# Nanobody mutations against a bacterial single-stranded DNA-binding protein

Target, bacterial single-stranded DNA-binding protein: MLNKVIIMGRITADPELKKTASDKELTSFSVAVDQPPRNGEKKADFFRCTAWGNTAGFISKYFKKGAMILLEGSMHNDDYTDDKGVKHDGMTMTVTSASFTGERKEDASSEV

Starting nanobody, numbered sequentially along the chain: QVQLVESGGGLVQAGDSLRLSCAASGRTGRIIVTGWFRQAPGKERERVASIIEAIGDTDYADSVKGRFTISRDNAKRTLYLQMNTLKPEDTAVYYCAAQNSGFRVYWGQGTQVTVSS

This is the structural model for those sequences.
Amino acid sequence: MLNKVIIMGRITADPELKKTASDKELTSFSVAVDQPPRNGEKKADFFRCTAWGNTAGFISKYFKKGAMILLEGSMHNDDYTDDKGVKHDGMTMTVTSASFTGERKEDASSEV
Amino acid sequence: QVQLVESGGGLVQAGDSLRLSCAASGRTGRIIVTGWFRQAPGKERERVASIIEAIGDTDYADSVKGRFTISRDNAKRTLYLQMNTLKPEDTAVYYCAAQNSGFRVYWGQGTQVTVSS
């Protein structure tokens, strides 16, 4: 069986490094990937991402809101009820590799 | 409501093996980490073993490496701890735990493991 996802896009908020009760480090964040324009409209797909361990540390240290990032990993079903009782359905990318894209700071503009 | 129920504890002699089970019921949301913890009398609860659910990475306390194996059966929603070559120092109440993506932690009631010399 194969489950491989590769995306390149912009981080939508600063990734925070967190720890679980078992002392495992993680970071969760969203990446915006631009779609081709349709009917004159510009839209993005948004991907929820989670990285663990050293990858989480790398992402949280070097990537901030608006940064372009290249991610490799796998996509998983992800439903849950949050602590407010709100149910969420969807998918989350588990990141196994994160890379710089060579983008210069002045090229990291907001789109949307 | 979420319940975690441990089973398989008991009284054994040093060198014996036990297999603990933890069955989950109820809606937990997305579980990101599962694991086993233990607490001996007069001591703090300590991590024994854990799994990062999305990638299957396991981690163990140094005191149990090579002797204990954590595993799971997703079809049965059951977490296991195979404990080989048990020592008196492994005597404790063993708890399973599951943490969801909202960082809420669910705990079992615990199962006693007693290892006599």

Every structure and binding outcome here is a computed prediction, and none has been measured.

## A54V

Q: Suppose A54V is introduced into the starting binder. What happens to its binding?

A: It is predicted to improve. In CDR2, A54 only grazes the target's H76 and T94, whereas V54 packs against H76 and D78. Valine's branched side chain probably fills space that alanine leaves empty. The binder's R27 also gains contact with target D83. This candidate becomes the reference, the best design so far, on which further mutations are made.

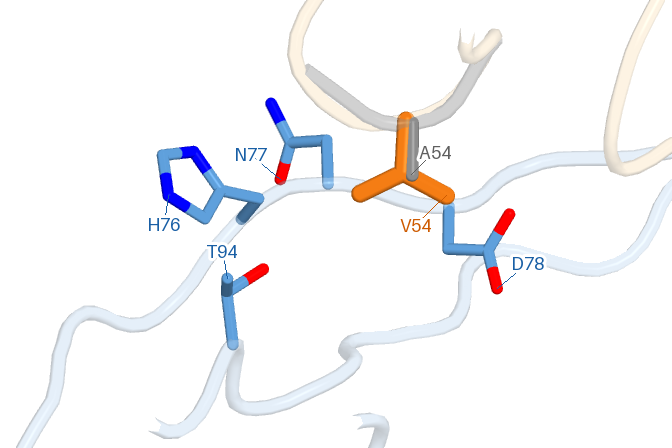
A54V beside target H76, N77, D78 and T94, with the old binder laid onto the new pose, the old side chain gray, the new one orange and target residues blue. Each close-up shows one of several predicted models, with close polar atoms joined by dashes; only those that persist from model to model count as bonds in the text.

## F103L

Q: Does the F103L candidate bind more tightly than the reference?

A: No, it is predicted to bind about as tightly. F103 in CDR3 lies against the target's K18, K19 and L26, while the smaller leucine keeps only K18. The lost contacts seem to cost little, so an aromatic ring may be optional here. The reference keeps F103.

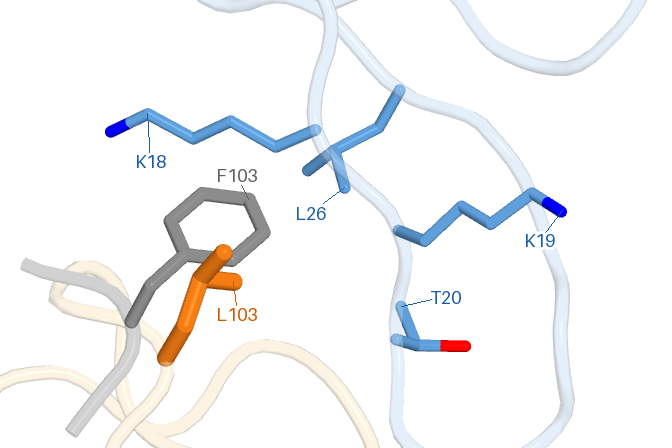
F103L with target K18, K19, T20 and L26.

## V33I

Q: Tighter or looser binding after V33I?

A: Much tighter, by prediction. V33 in CDR1 contacts the target's T20 and W52, and I33 keeps T20 while exchanging W52 for K24. Isoleucine adds a carbon but retains valine's branch next to the backbone, which may let it fit snugly against the nonpolar stem of the lysine. The reference now carries A54V and V33I.

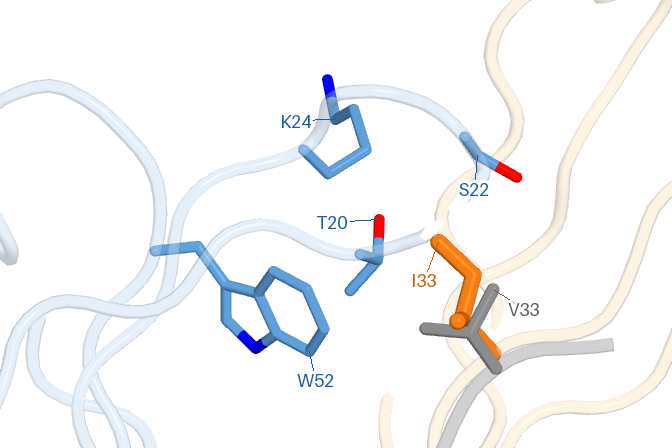
V33I with target T20, S22, K24 and W52.

## V105W

Q: Would ordering V105W give me a better binder than I have now?

A: No, the prediction is for a far worse one. V105 in CDR3 just brushes A21 in a target loop, and with tryptophan no reliable binding pose emerges. The large ring system may crowd that loop or disturb CDR3, so a light contact need not mean spare room. V105 stays.

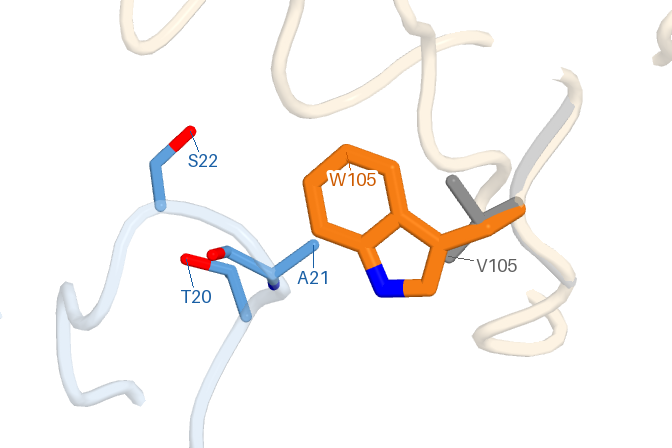
V105W laid onto the earlier design's pose, with target T20, A21 and S22.

## D59Y

Q: Quick sanity check on D59Y: gain, loss, or wash?

A: A large predicted loss. D59 in CDR2 forms a salt bridge with the target's K24. Tyrosine is neutral and bulky, and the candidate cannot be placed on the target with confidence. Losing the charge pair is a plausible cause, though size may contribute. The reference keeps D59.

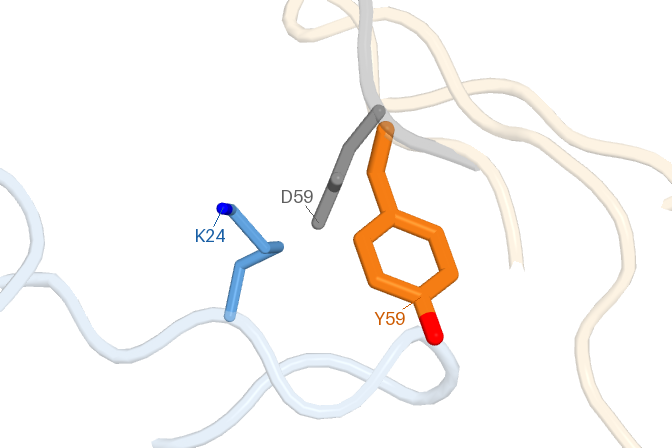
D59Y laid onto the earlier design's pose, with target K24.

## I32V

Q: Would I32V make the binder better?

A: Probably not; it looks far worse in the model. I32 in CDR1 packs against the target's L26, a natural hydrophobic pairing. The shorter valine loses L26 and makes only glancing contact with target W52. Isoleucine's extra reach appears to matter, and I32 is retained.

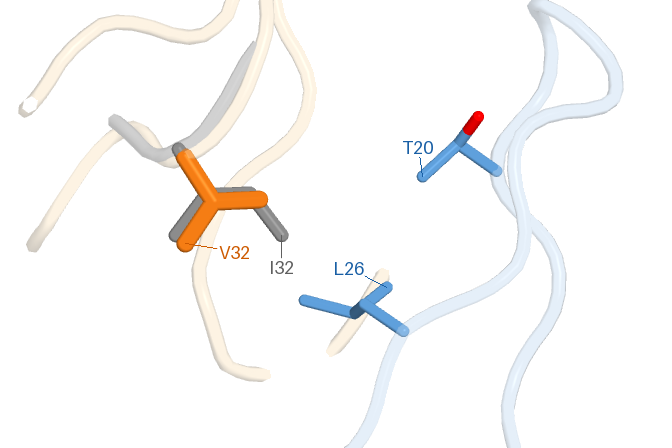
I32V with target T20 and L26.

## I55R

Q: Suppose the binder receives I55R. What happens to its binding?

A: It is expected to weaken. Both isoleucine and arginine at this CDR2 position rest on the target's H76 and T94, and the binder's R27 even gains a hydrogen bond to the backbone of target D83. The contacts therefore do not explain the decline. One possibility is that a flexible, charged side chain pays a price here without finding an acidic partner. I55 stays.

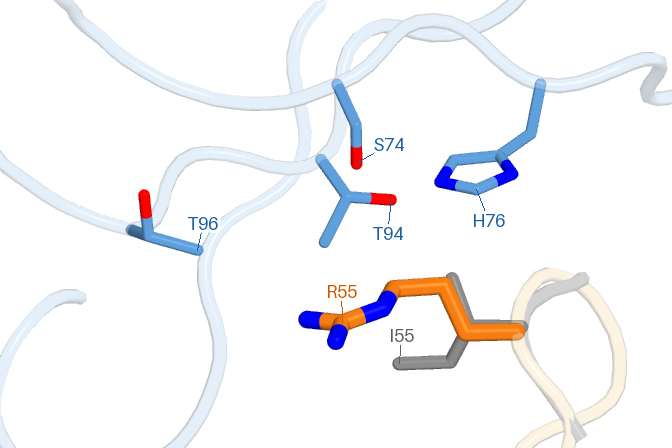
I55R with target S74, H76, T94 and T96.

## D59R

Q: Does the D59R candidate bind more tightly than the reference?

A: No, far less tightly according to the prediction. Arginine replaces the salt bridge partner of target K24 with a positive charge, and no dependable pose results. Repulsion may contribute, but neutral tyrosine also fares badly, so the likelier shared cause is loss of the small acidic side chain. D59 is kept.

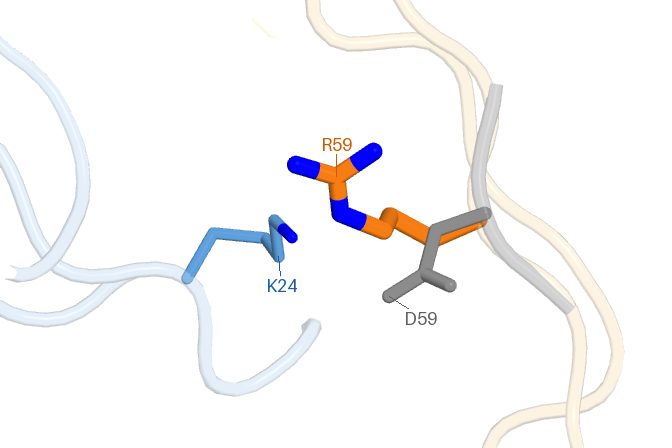
D59R laid onto the earlier design's pose, with target K24.

## V54A

Q: Tighter or looser binding after V54A?

A: Looser, as modelled. Restoring alanine gives up valine's packing on the target's H76 and D78, leaving only faint contact with H76 and T94. Valine's advantage thus holds with I33 in the binder too, and V54 remains in the reference.

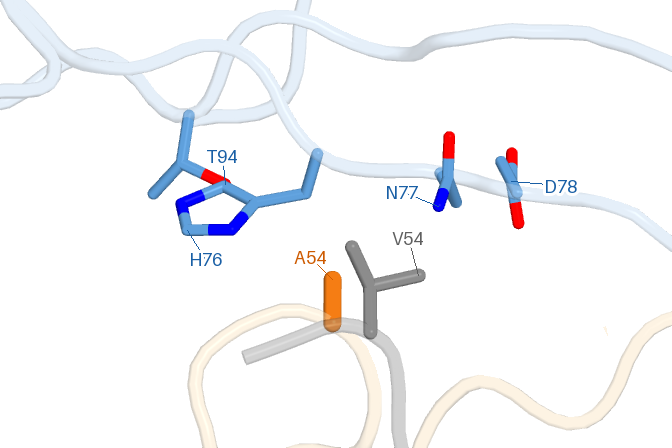
V54A with target H76, N77, D78 and T94.

## S50Y

Q: Would ordering S50Y give me a better binder than the reference?

A: No, a much worse one is predicted. S50 in CDR2 hardly reaches the target's S22 and K24. Tyrosine packs against both, and the binder's I52 also meets K24. However, D59 loses its salt bridge to K24, and V54 loses contact with target D78. The ring seems to win its packing at the expense of more valuable interactions, so S50 stays.

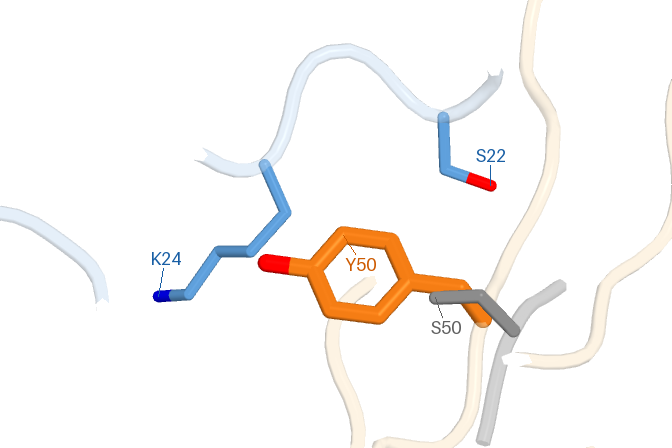
S50Y with target S22 and K24.

## I33L

Q: A quick check on I33L: gain, loss, or wash?

A: A large loss in predicted binding. Leucine keeps the target's T20 but loses K24, which the binder's I52 now touches. Elsewhere, binder R27 loses target G85, V54 loses D78, and F103 loses T20. Leucine is the same size as isoleucine but branches farther from the backbone. With valine also behind isoleucine, this position appears to need both the right length and the right shape. I33 is retained.

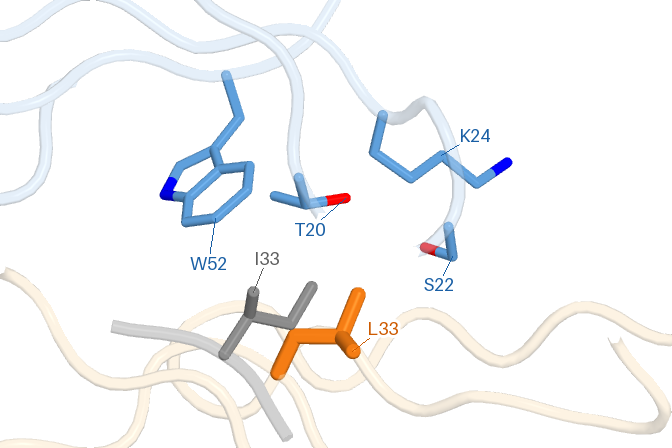
I33L with target T20, S22, K24 and W52.

## I52V

Q: Would I52V make the binder better?

A: Probably not; its predicted binding looks worse. The binder's I52 in CDR2 sits against the target's W52. Valine keeps that contact and adds K24, so the contacts alone do not account for the result. The smaller side chain may cover the tryptophan ring less well. The reference keeps I52.

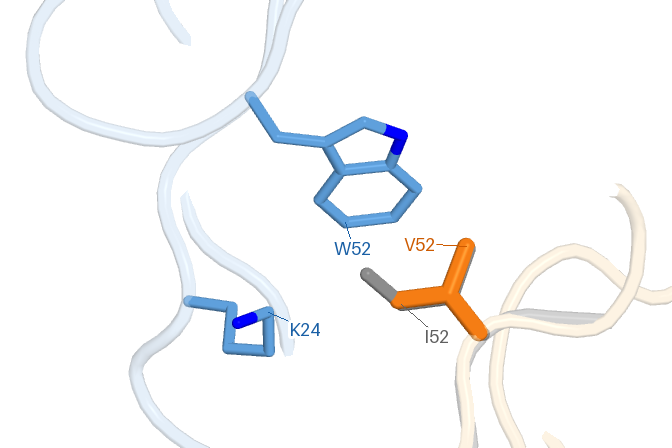
I52V with target K24 and W52.

## Q99L

Q: Suppose Q99L is introduced. What happens to binding?

A: It is predicted to weaken sharply. Q99 in CDR3 packs on the target's T20 and forms a hydrogen bond to the backbone of A21. Leucine's side chain cannot make that bond, and the model finds no convincing pose. The polar amide probably helps hold CDR3 against this target loop. Q99 stays.

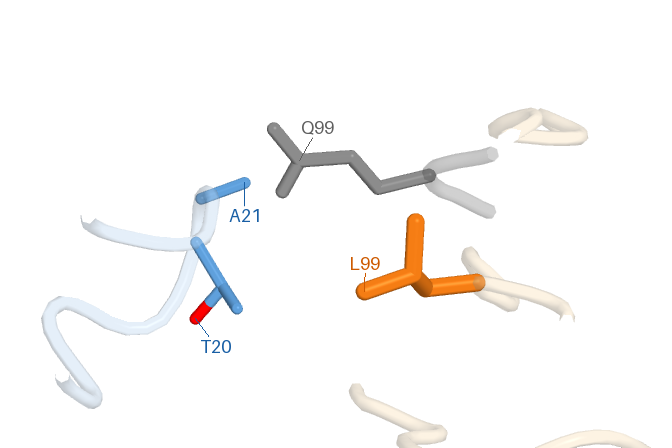
Q99L laid onto the earlier design's pose, with target T20 and A21.

## R30W

Q: Does the R30W candidate bind more tightly than the reference?

A: No, its computed binding is far weaker. R30 in CDR1 packs against the target's R48, D78 and Y80 and forms a salt bridge with D78, despite the like charge of R48 nearby. With tryptophan the pose shifts: W30 lies on target H76, N77 and D78, and its backbone hydrogen-bonds to that of D79.

Binder I32 gains target W52, I33 gains S22, and V54 gains T94, but V54 loses D78 and R27 loses D83 and G85. Arginine's salt bridge and packing apparently outweigh any repulsion from R48, and R30 is kept.

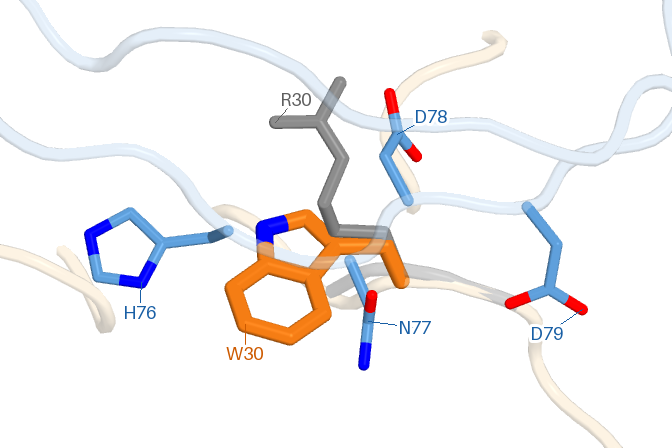
R30W with target H76, N77, D78 and D79, the old binder laid onto the new pose.

## R27K

Q: Tighter or looser binding after R27K?

A: Looser, the model suggests. R27 in CDR1 lies along the target's D82, D83 and G85, while lysine touches only G85. Both are positively charged, so arginine's length and broad, flat tip probably matter for covering this acidic stretch. R27 remains.

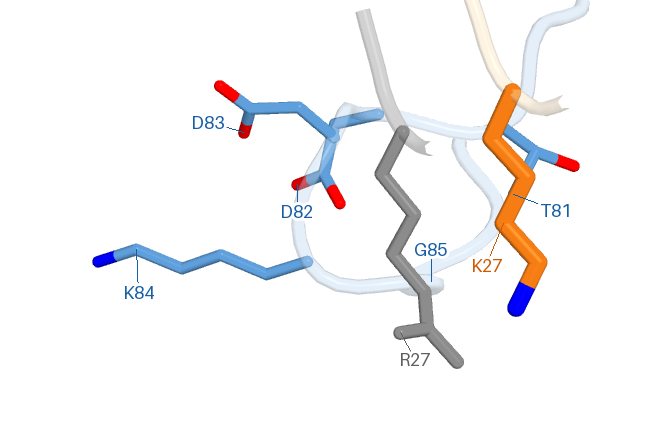
R27K with target T81, D82, D83, K84 and G85.

## V54P

Q: Would ordering V54P give me a better binder than I have now?

A: No, it is expected to be a worse binder. Proline keeps valine's contact with the target's H76 but loses D78, and it may also constrain the CDR2 backbone. Alanine misses D78 too, which suggests that spanning H76 and D78 is what favors valine. V54 stays.

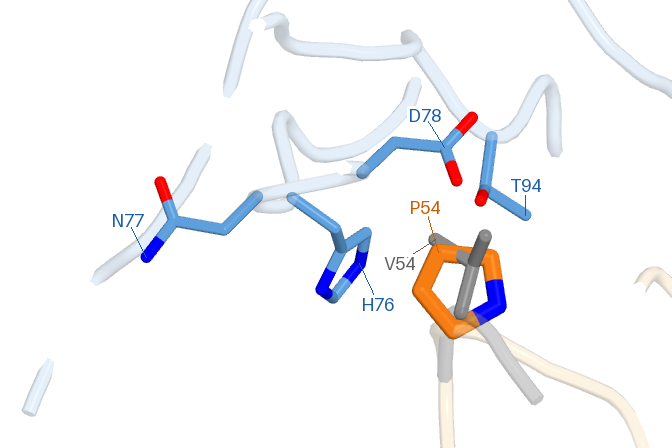
V54P with target H76, N77, D78 and T94.

## The final design

The best design overall carries A54V and V33I. It is predicted to bind far better than the starting nanobody, and its interface is modelled with confidence.

Final sequence: QVQLVESGGGLVQAGDSLRLSCAASGRTGRIIITGWFRQAPGKERERVASIIEVIGDTDYADSVKGRFTISRDNAKRTLYLQMNTLKPEDTAVYYCAAQNSGFRVYWGQGTQVTVSS

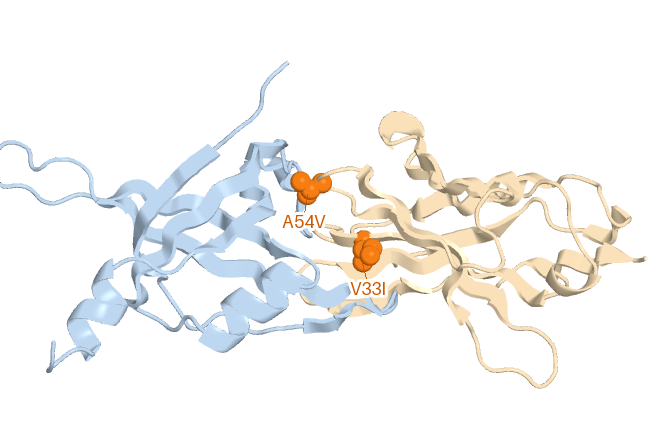
The whole final complex, with the target pale blue, the binder pale orange and the side chains that differ from the start as orange spheres.

## What this target wants from a binder

The predictions favor closely fitted, branched hydrophobic side chains on the binder: I32 against target L26, I33 against T20 and K24, I52 against W52, V54 across H76 and D78, and I55 against H76 and T94. They also favor specific polar partners: an acid at binder position 59 for target K24, glutamine at 99 for the A21 backbone, arginine at 30 for D78, and arginine at 27 along D82, D83 and G85.

Binder position 103, facing target K18 to T20 and L26, accepts phenylalanine or leucine about equally. Framework residues F37 and R47 touch target A21 and S22 respectively, but their importance is untested.

The predictions argue against bulky aromatics at binder positions 30, 50, 59 and 105, arginine at 55 or 59, leucine at 99, and alanine or proline at 54. Even conservative swaps are disfavored: valine at 32 or 52, leucine at 33, and lysine at 27. Extra contacts are a poor guide on their own, especially when they come at the cost of a salt bridge.